Target, a histidine triad (HIT) protein from Methanoculleus, or possibly one domain of it: MFGSPHLMFGARLRTNRPGHLLIIPYRHVADFFDATDAELAALLALVREAKTLLDDRFHPDGYNIGVNVRKAAGQTVMHLHLHVIPRYAGDVKDPRGGVRGAVPEKRVY

Starting binder, a nanobody (VHH): EVQLVESGGGLVQPGGSLRLSCAASDYTSDILMVGWYRQAPGKGREFVAAIFRSGSTYYADSVKGRFTISRDNSKNTVYLQMNSLRAEDTAVYYCAALGVSLSATDYWGQGTQVTVSS

Folding the sequences together gives this model.
Amino acid sequence: MFGSPHLMFGARLRTNRPGHLLIIPYRHVADFFDATDAELAALLALVREAKTLLDDRFHPDGYNIGVNVRKAAGQTVMHLHLHVIPRYAGDVKDPRGGVRGAVPEKRVY
Amino acid sequence: EVQLVESGGGLVQPGGSLRLSCAASDYTSDILMVGWYRQAPGKGREFVAAIFRSGSTYYADSVKGRFTISRDNSKNTVYLQMNSLRAEDTAVYYCAALGVSLSATDYWGQGTQVTVSS
């Protein structure tokens, strides 16, 4: 009973910018790969529900979804943050590559 | 800004029923989910039930078939109908809302006590 296997949707939402959501489980889990199956299912359900709200409010043309895992990938707070990032046509000059832009020299090849 | 007020708690015998209410100052399109959580003395907070903006509902396994979450948009109120109550359901029940805004955190009520005792 000491973990929270029953803590479905035990998460909070925060925003960095209008429409950019951070979904953060209540349980202090640093590494995405240490999340339980129940926590992962809840996080994905929250992403799908968040998309419907973001579509209605901000009308984005697309999304990037991701997690930074450990320092090498830029994780600065050791508590799992799932990012939902709305994108708009023209918001960058060349969006090709998407999440591959985490390694700039490999964004496109 | 959202403020949440729970009501409907009380003392009830095992097998009885209660209906909890969570009234919000505004159930705008900024609220993604309203949920119920509970905390018994000396224990961690646990999930009970949730209703999403879409209308989807979810329940903890321990309450499935006994509890029903619902929403009345005309009254900005979410309900938790609790049937077949057991001593193990004794806890402070908190309503929570998950919102989307620049300064938002999750919103919590102050809680309502439910005591199931013979």

The site combined a helix face, a neighboring strand and nearby loops. On the target helix, hydrophobic L46, A50 and L53 lay among charged E49, D56 and R57, and the binder's CDR1 and CDR2 met this face. CDR3 reached target L13, T15 and L21, while framework and CDR2 aromatics covered target L7, M8 and F9. Positions are numbered sequentially along each chain, not by an antibody scheme.

Every structure and binding effect described here was computed, not measured. Each step was made on, and compared with, the best design so far, called the baseline.

Step 1 changed L to N at position 32 in CDR1 and A to Q at position 104 in CDR3. L32 had packed on target E49, A50 and L53, while A104 had only brushed target L13 and R14. The predicted effect was much weaker binding, and the baseline stayed. The variant could not be placed reliably on the target. A polar amide probably suited the hydrophobic helix face poorly, though the two mutations were not tested apart.

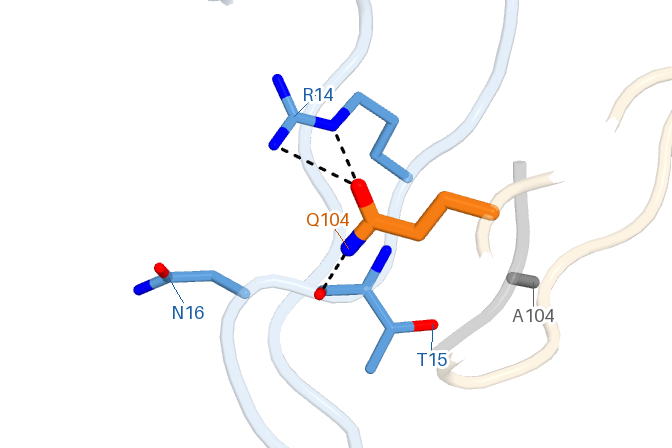
A to Q at binder position 104, with the old side chain in gray, the new one in orange and target R14, T15 and N16 in blue. These views use one predicted model apiece and draw its polar contacts as dashes; the description keeps to bonds found in a majority of the models.

Step 2 changed G to P at position 99 and L to F at position 102, both in CDR3. G99 had no lasting contact, while L102 had made a backbone hydrogen bond to target T15 and packed on target P18. The variant's modelled hold was weaker, and it was dropped. The binder shifted, leaving P99 grazing target L13 and F102 grazing target T15. Binder L32 and L98 also lost packing. Proline restricts the backbone and may have distorted the loop, but either mutation could have contributed.

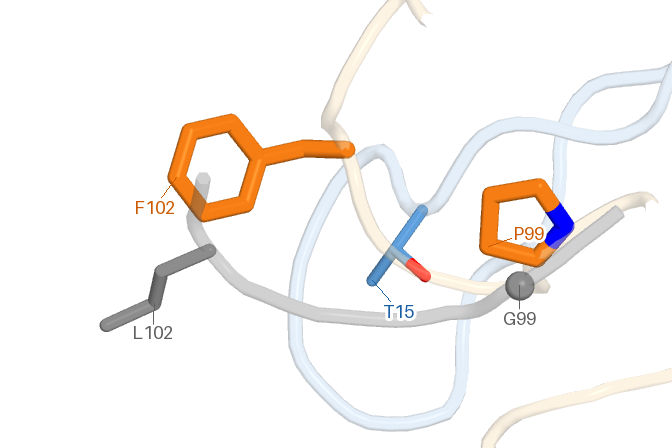
L to F at position 102 and G to P at position 99, shown with target T15 and the old binder laid onto the new pose.

Step 3 changed S to Y at position 56 in CDR2, where the serine had lightly touched target E49. The computed grip neither tightened nor loosened, so the baseline stood. Y56 found no steady partner. In a shifted pose, binder R53 and S54 gained hydrogen bonds to the target helix, while binder F52 and Y58 lost packing on target F9. These gains and losses may have cancelled.

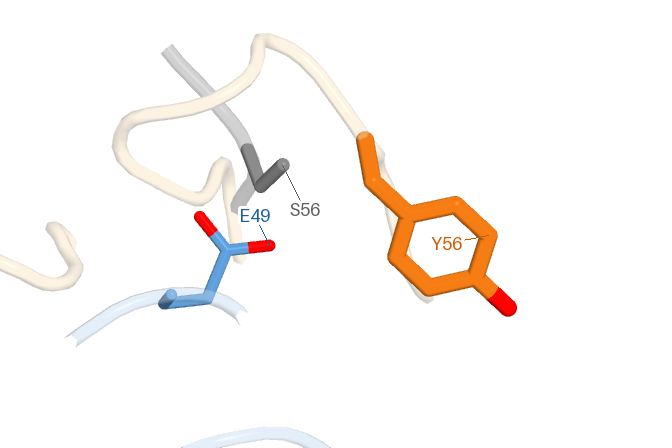
S to Y at position 56, beside target E49.

Step 4 changed S to F at position 29 in CDR1, whose serine had hydrogen-bonded to target R57. The expected effect on binding was negligible, and the mutation was not kept. F29 made no lasting contact, and a shift cost binder F52 and Y58 some packing. The serine's bond appeared dispensable, perhaps because water can readily replace such a bond.

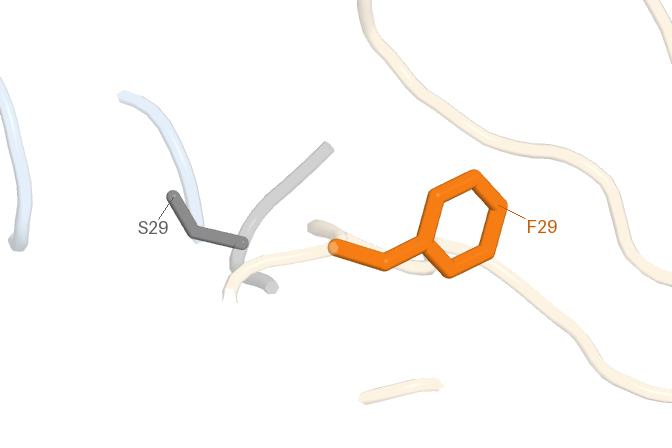
S to F at position 29, with the old binder laid onto the new pose and no target residue near enough to draw.

Step 5 changed G to A at position 99 and L to Y at position 102. G99 had been free of steady contacts, and L102 had engaged target T15 and P18. The variant's predicted hold was stronger, and it became the baseline.

Y102 packed along target L13, R14 and T15, and A99 just reached target A11. As the pose shifted, binder S101 gained a backbone-to-backbone hydrogen bond with target L13, binder V100 packed on that leucine, and binder L98 moved from it to target G10. Binder Y58 lost its packing on target M8 and F9. Alanine may have steadied CDR3 while the tyrosine's broad face seated it along the target strand, but their shares could not be separated.

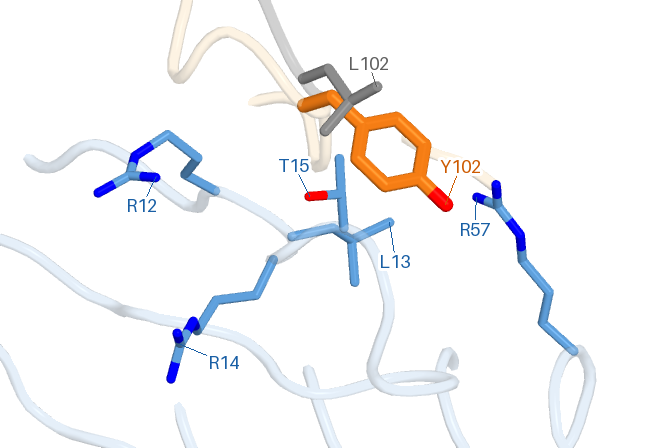
L to Y at position 102, near target R12, L13, R14, T15 and R57, with the old binder laid onto the new pose.

Step 6 changed Y to W at position 58 in CDR2. In the current pose, the tyrosine had no steady contact. The modelled grip tightened, and this variant became the baseline. W58 packed on target F2, A41, A42 and A45. Alanines leave a shallow hydrophobic surface on a helix, and the larger indole ring probably covered a patch that tyrosine had not reached. As the only mutation, it accounted for the gain.

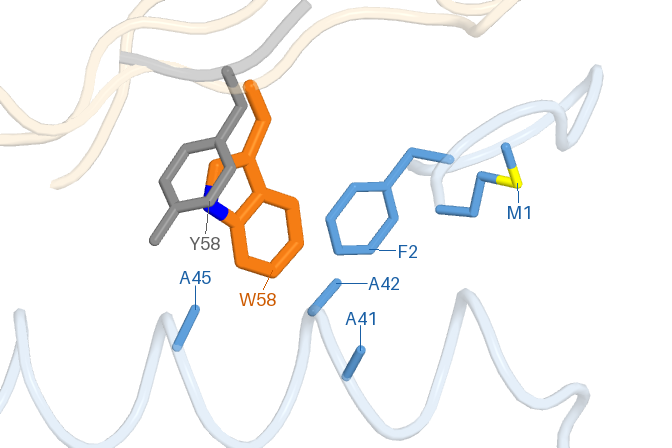
Y to W at position 58, with target M1, F2, A41, A42 and A45.

Step 7 changed A to S at position 99 and D to S at position 106, both in CDR3. A99 had grazed target A11, and D106 had grazed target M8 and Y26. Binding was predicted to be far weaker, and neither mutation was kept. Neither serine held a contact, and the binder moved. Its framework Y37 lost a hydrogen bond to the backbone of target L7 and packing on target M8, and its R53 lost a backbone bond to target E49. The original residues may have supported the loop's shape, since their slight contacts hardly explained so large a loss.

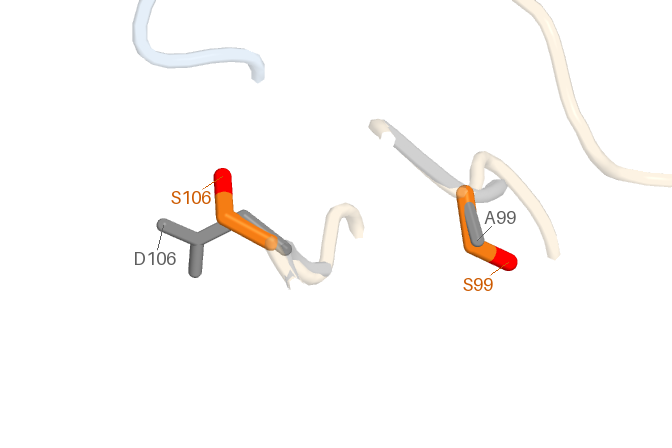
D to S at position 106 and A to S at position 99, with the old binder laid onto the new pose and no target residue in drawing range.

Step 8 changed L to R at position 32 and Y to Q at position 102. L32 had rested on target E49, A50 and L53, and Y102 on target L13, R14 and T15. The variant's computed hold was much weaker, and it was discarded. No trustworthy pose emerged. As in step 1, a polar replacement for L32 accompanied a large loss, suggesting that hydrophobic packing mattered more than a possible salt bridge to target E49. The missing tyrosine could also have been responsible.

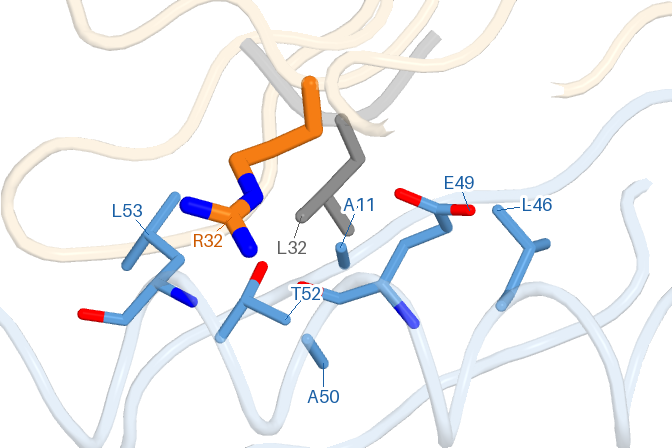
L to R at position 32, with the variant laid onto the earlier pose beside target A11, L46, E49, A50, T52 and L53.

Step 9 changed S to V at position 101 in CDR3 and Y to D at position 102. The backbone of S101 had hydrogen-bonded to that of target A11 and L13, next to Y102's packing on target L13 to T15. The predicted grip loosened sharply, and the baseline stayed. V101 only skimmed target F58, and D102 had no steady contact. A short, charged side chain probably could not replace the ring, even near target R14, though valine may also have disturbed the backbone pairing.

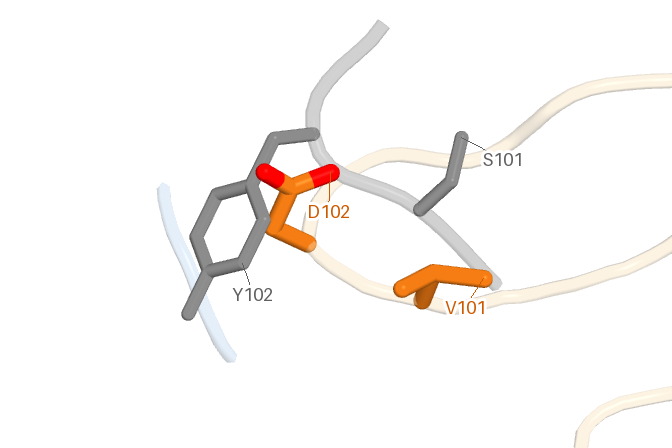
Y to D at position 102 and S to V at position 101, with the old binder laid onto the new pose and no target residue close enough to show.

Step 10 changed S to T at position 101, again the residue paired with the backbone of target A11 and L13. Binding was predicted to be neither stronger nor weaker, so serine was retained. T101 kept the bond to target L13, but both it and binder T105 lost their bonds to target A11. Threonine resembles valine in shape, so its tolerance suggested that branching alone had not caused the loss in step 9.

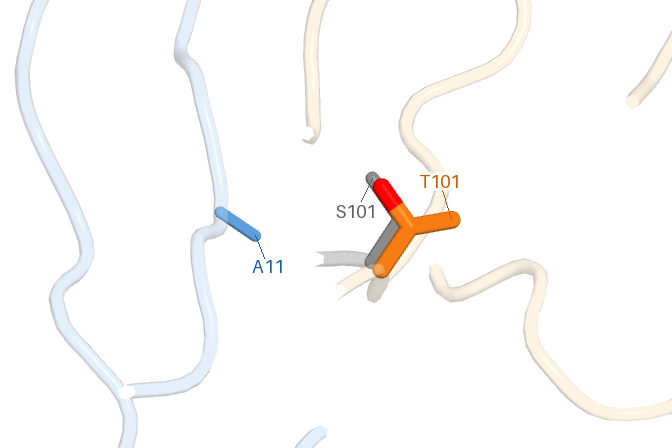
S to T at position 101, next to target A11.

Step 11 changed V to F at position 100 in CDR3 and D to V at position 106. V100 had packed among target L13, L21 and L53, and D106 had lightly touched target M8 and Y26. The variant's modelled hold was weaker, and it was set aside. F100 kept all three leucines and added target L54, while V106 packed on target M8. However, binder S101 and T105 lost their hydrogen bonds to target A11. The ring may have pushed the loop off the strand, or the aspartate may have been needed to support it.

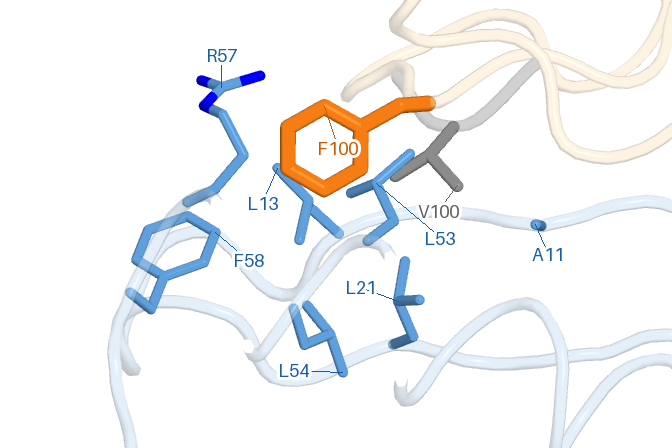
V to F at position 100, among target A11, L13, L21, L53, L54, R57 and F58.

Step 12 changed S to R at position 54 in CDR2 and Y to I at position 102. S54 had hydrogen-bonded to target E49, including through its backbone, and Y102 had covered target L13 to T15. The computed grip loosened, and the baseline was kept. R54 formed a salt bridge with target E49 but also came close to the like charge of target R48. I102 packed on target L13 and T15 but missed R14, and a shift took binder W58 off target A41 and A45. Repulsion and lost packing plausibly outweighed the salt bridge.

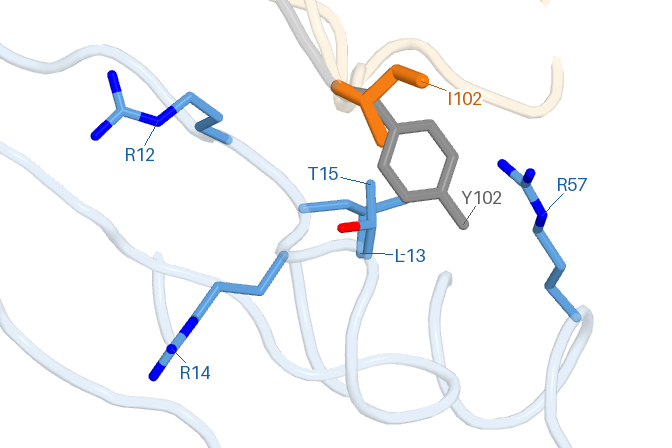
Y to I at position 102, with target R12, L13, R14, T15 and R57.

Step 13 changed W to Y at position 58 and T to S at position 105 in CDR3. W58 had covered target F2, A41, A42 and A45. T105 had packed on target G10, A11 and R12 and hydrogen-bonded to the A11 backbone. The predicted effect was much weaker binding, and the variant was dropped. In a shifted pose, Y58 packed on target F9, S105 moved to target L13, and binder Y37 lost its bond to target L7. Undoing step 6 probably explained part of the loss, and removing threonine's methyl group may have added to it.

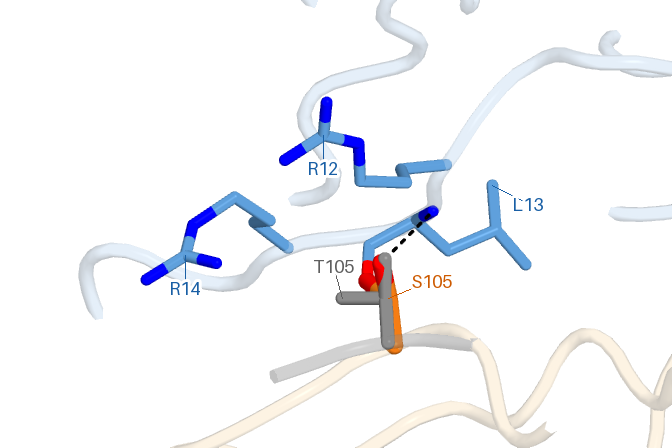
T to S at position 105, near target R12, L13 and R14, with the old binder laid onto the new pose.

Step 14 changed I to T at position 31 in CDR1, where isoleucine had made only glancing contact with target L53. The variant's expected hold was essentially unchanged, and the baseline stood. T31 had no steady contact, and binder T105 lost its bond and packing with target A11. Position 31 seemed peripheral enough to accept a polar group.

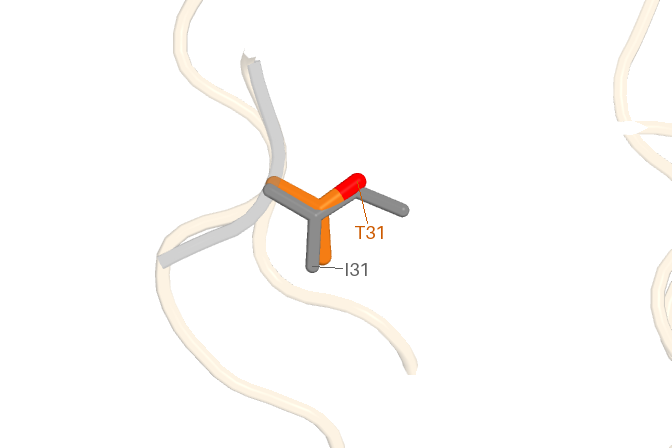
I to T at position 31, with no target residue near enough to appear.

Step 15 changed L to W at position 98 in CDR3. L98 had packed on target F9, G10, A11 and L46, bridging strand and helix. The modelled grip loosened greatly, and leucine stayed. W98 touched target M8, F9 and G10 but lost A11 and L46. Binder T105 lost its bond to target A11, and framework W108 came off target M8. The indole was probably too bulky for a space that leucine already filled.

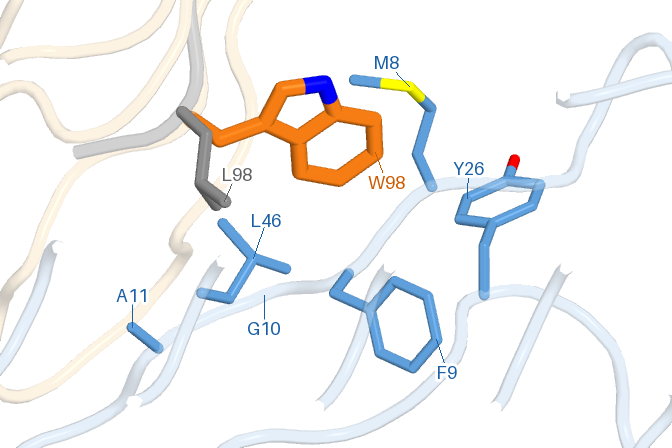
L to W at position 98, surrounded by target M8, F9, G10, A11, Y26 and L46.

Step 16 changed S to A at position 56 and A to V at position 104. S56 had grazed target E49, and A104 had no steady contact. The predicted effect was stronger binding, and the variant became the baseline. A56 still only grazed target E49, and V104 found no lasting partner, although framework F47 gained packing on target H6. The contacts did little to explain the gain, and neither mutation could be credited alone.

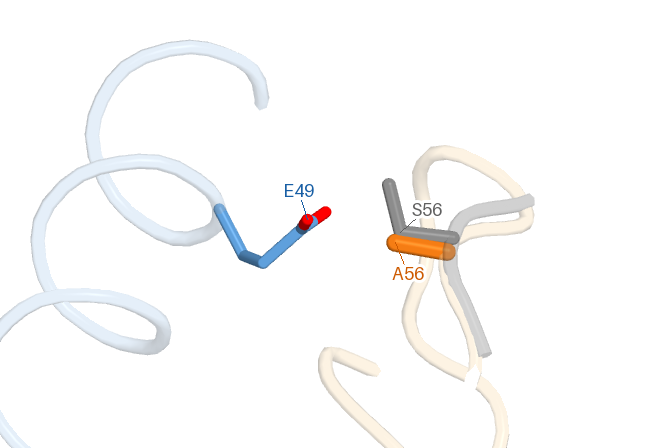
S to A at position 56, beside target E49.

The best design overall came from step 16: EVQLVESGGGLVQPGGSLRLSCAASDYTSDILMVGWYRQAPGKGREFVAAIFRSGATWYADSVKGRFTISRDNSKNTVYLQMNSLRAEDTAVYYCAALAVSYSVTDYWGQGTQVTVSS

It carried S to A at position 56, Y to W at 58, G to A at 99, L to Y at 102 and A to V at 104. Its interface was modelled with confidence, and its predicted binding was far stronger than that of the starting binder.

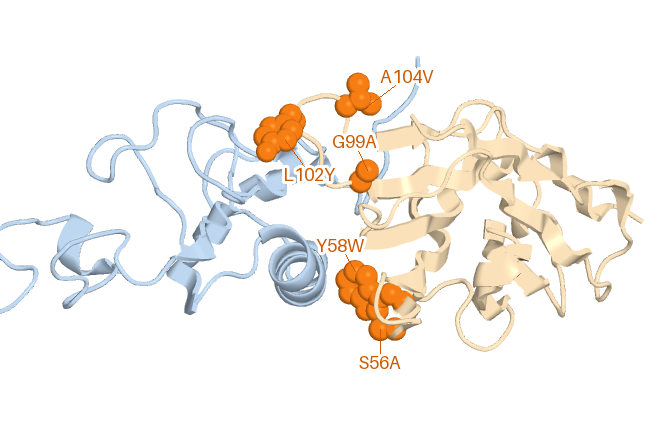
The whole final complex, with the target in pale blue, the binder in pale orange and the side chains that differ from the start as orange spheres.

Against this target, the predictions favored hydrophobic side chains sized to their sites. The clearest evidence came from single mutations. Binder position 58 favored tryptophan, which ended up on target L7, A41 and A42, whereas position 98 favored leucine over tryptophan between the target's strand and helix. Paired mutations also pointed to binder L32 on target A50 and L53, and to compact V100 among target L13, L21 and L53.

The favored CDR3 lay along the target strand, with alanine at 99, serine or threonine at 101 for backbone pairing, tyrosine at 102 on target L13 to T15, and threonine at 105 on target G10 to R12. Polar anchors in the best model joined binder D30 to target R57, binder R53 to target D56, binder S54 to target E49, and binder D106 to target Y26. Framework Y37, F47 and W108 covered the target loop from P5 to M8. Binder positions 29, 31 and 56 tolerated the substitutions tried.

The predictions argued against extra bulk at binder position 98. Less certainly, because these mutations came in pairs, they disfavored polar residues at 32, arginine at 54 near target R48, proline or serine at 99, a ring at 100, and giving up Y102, T105 or D106.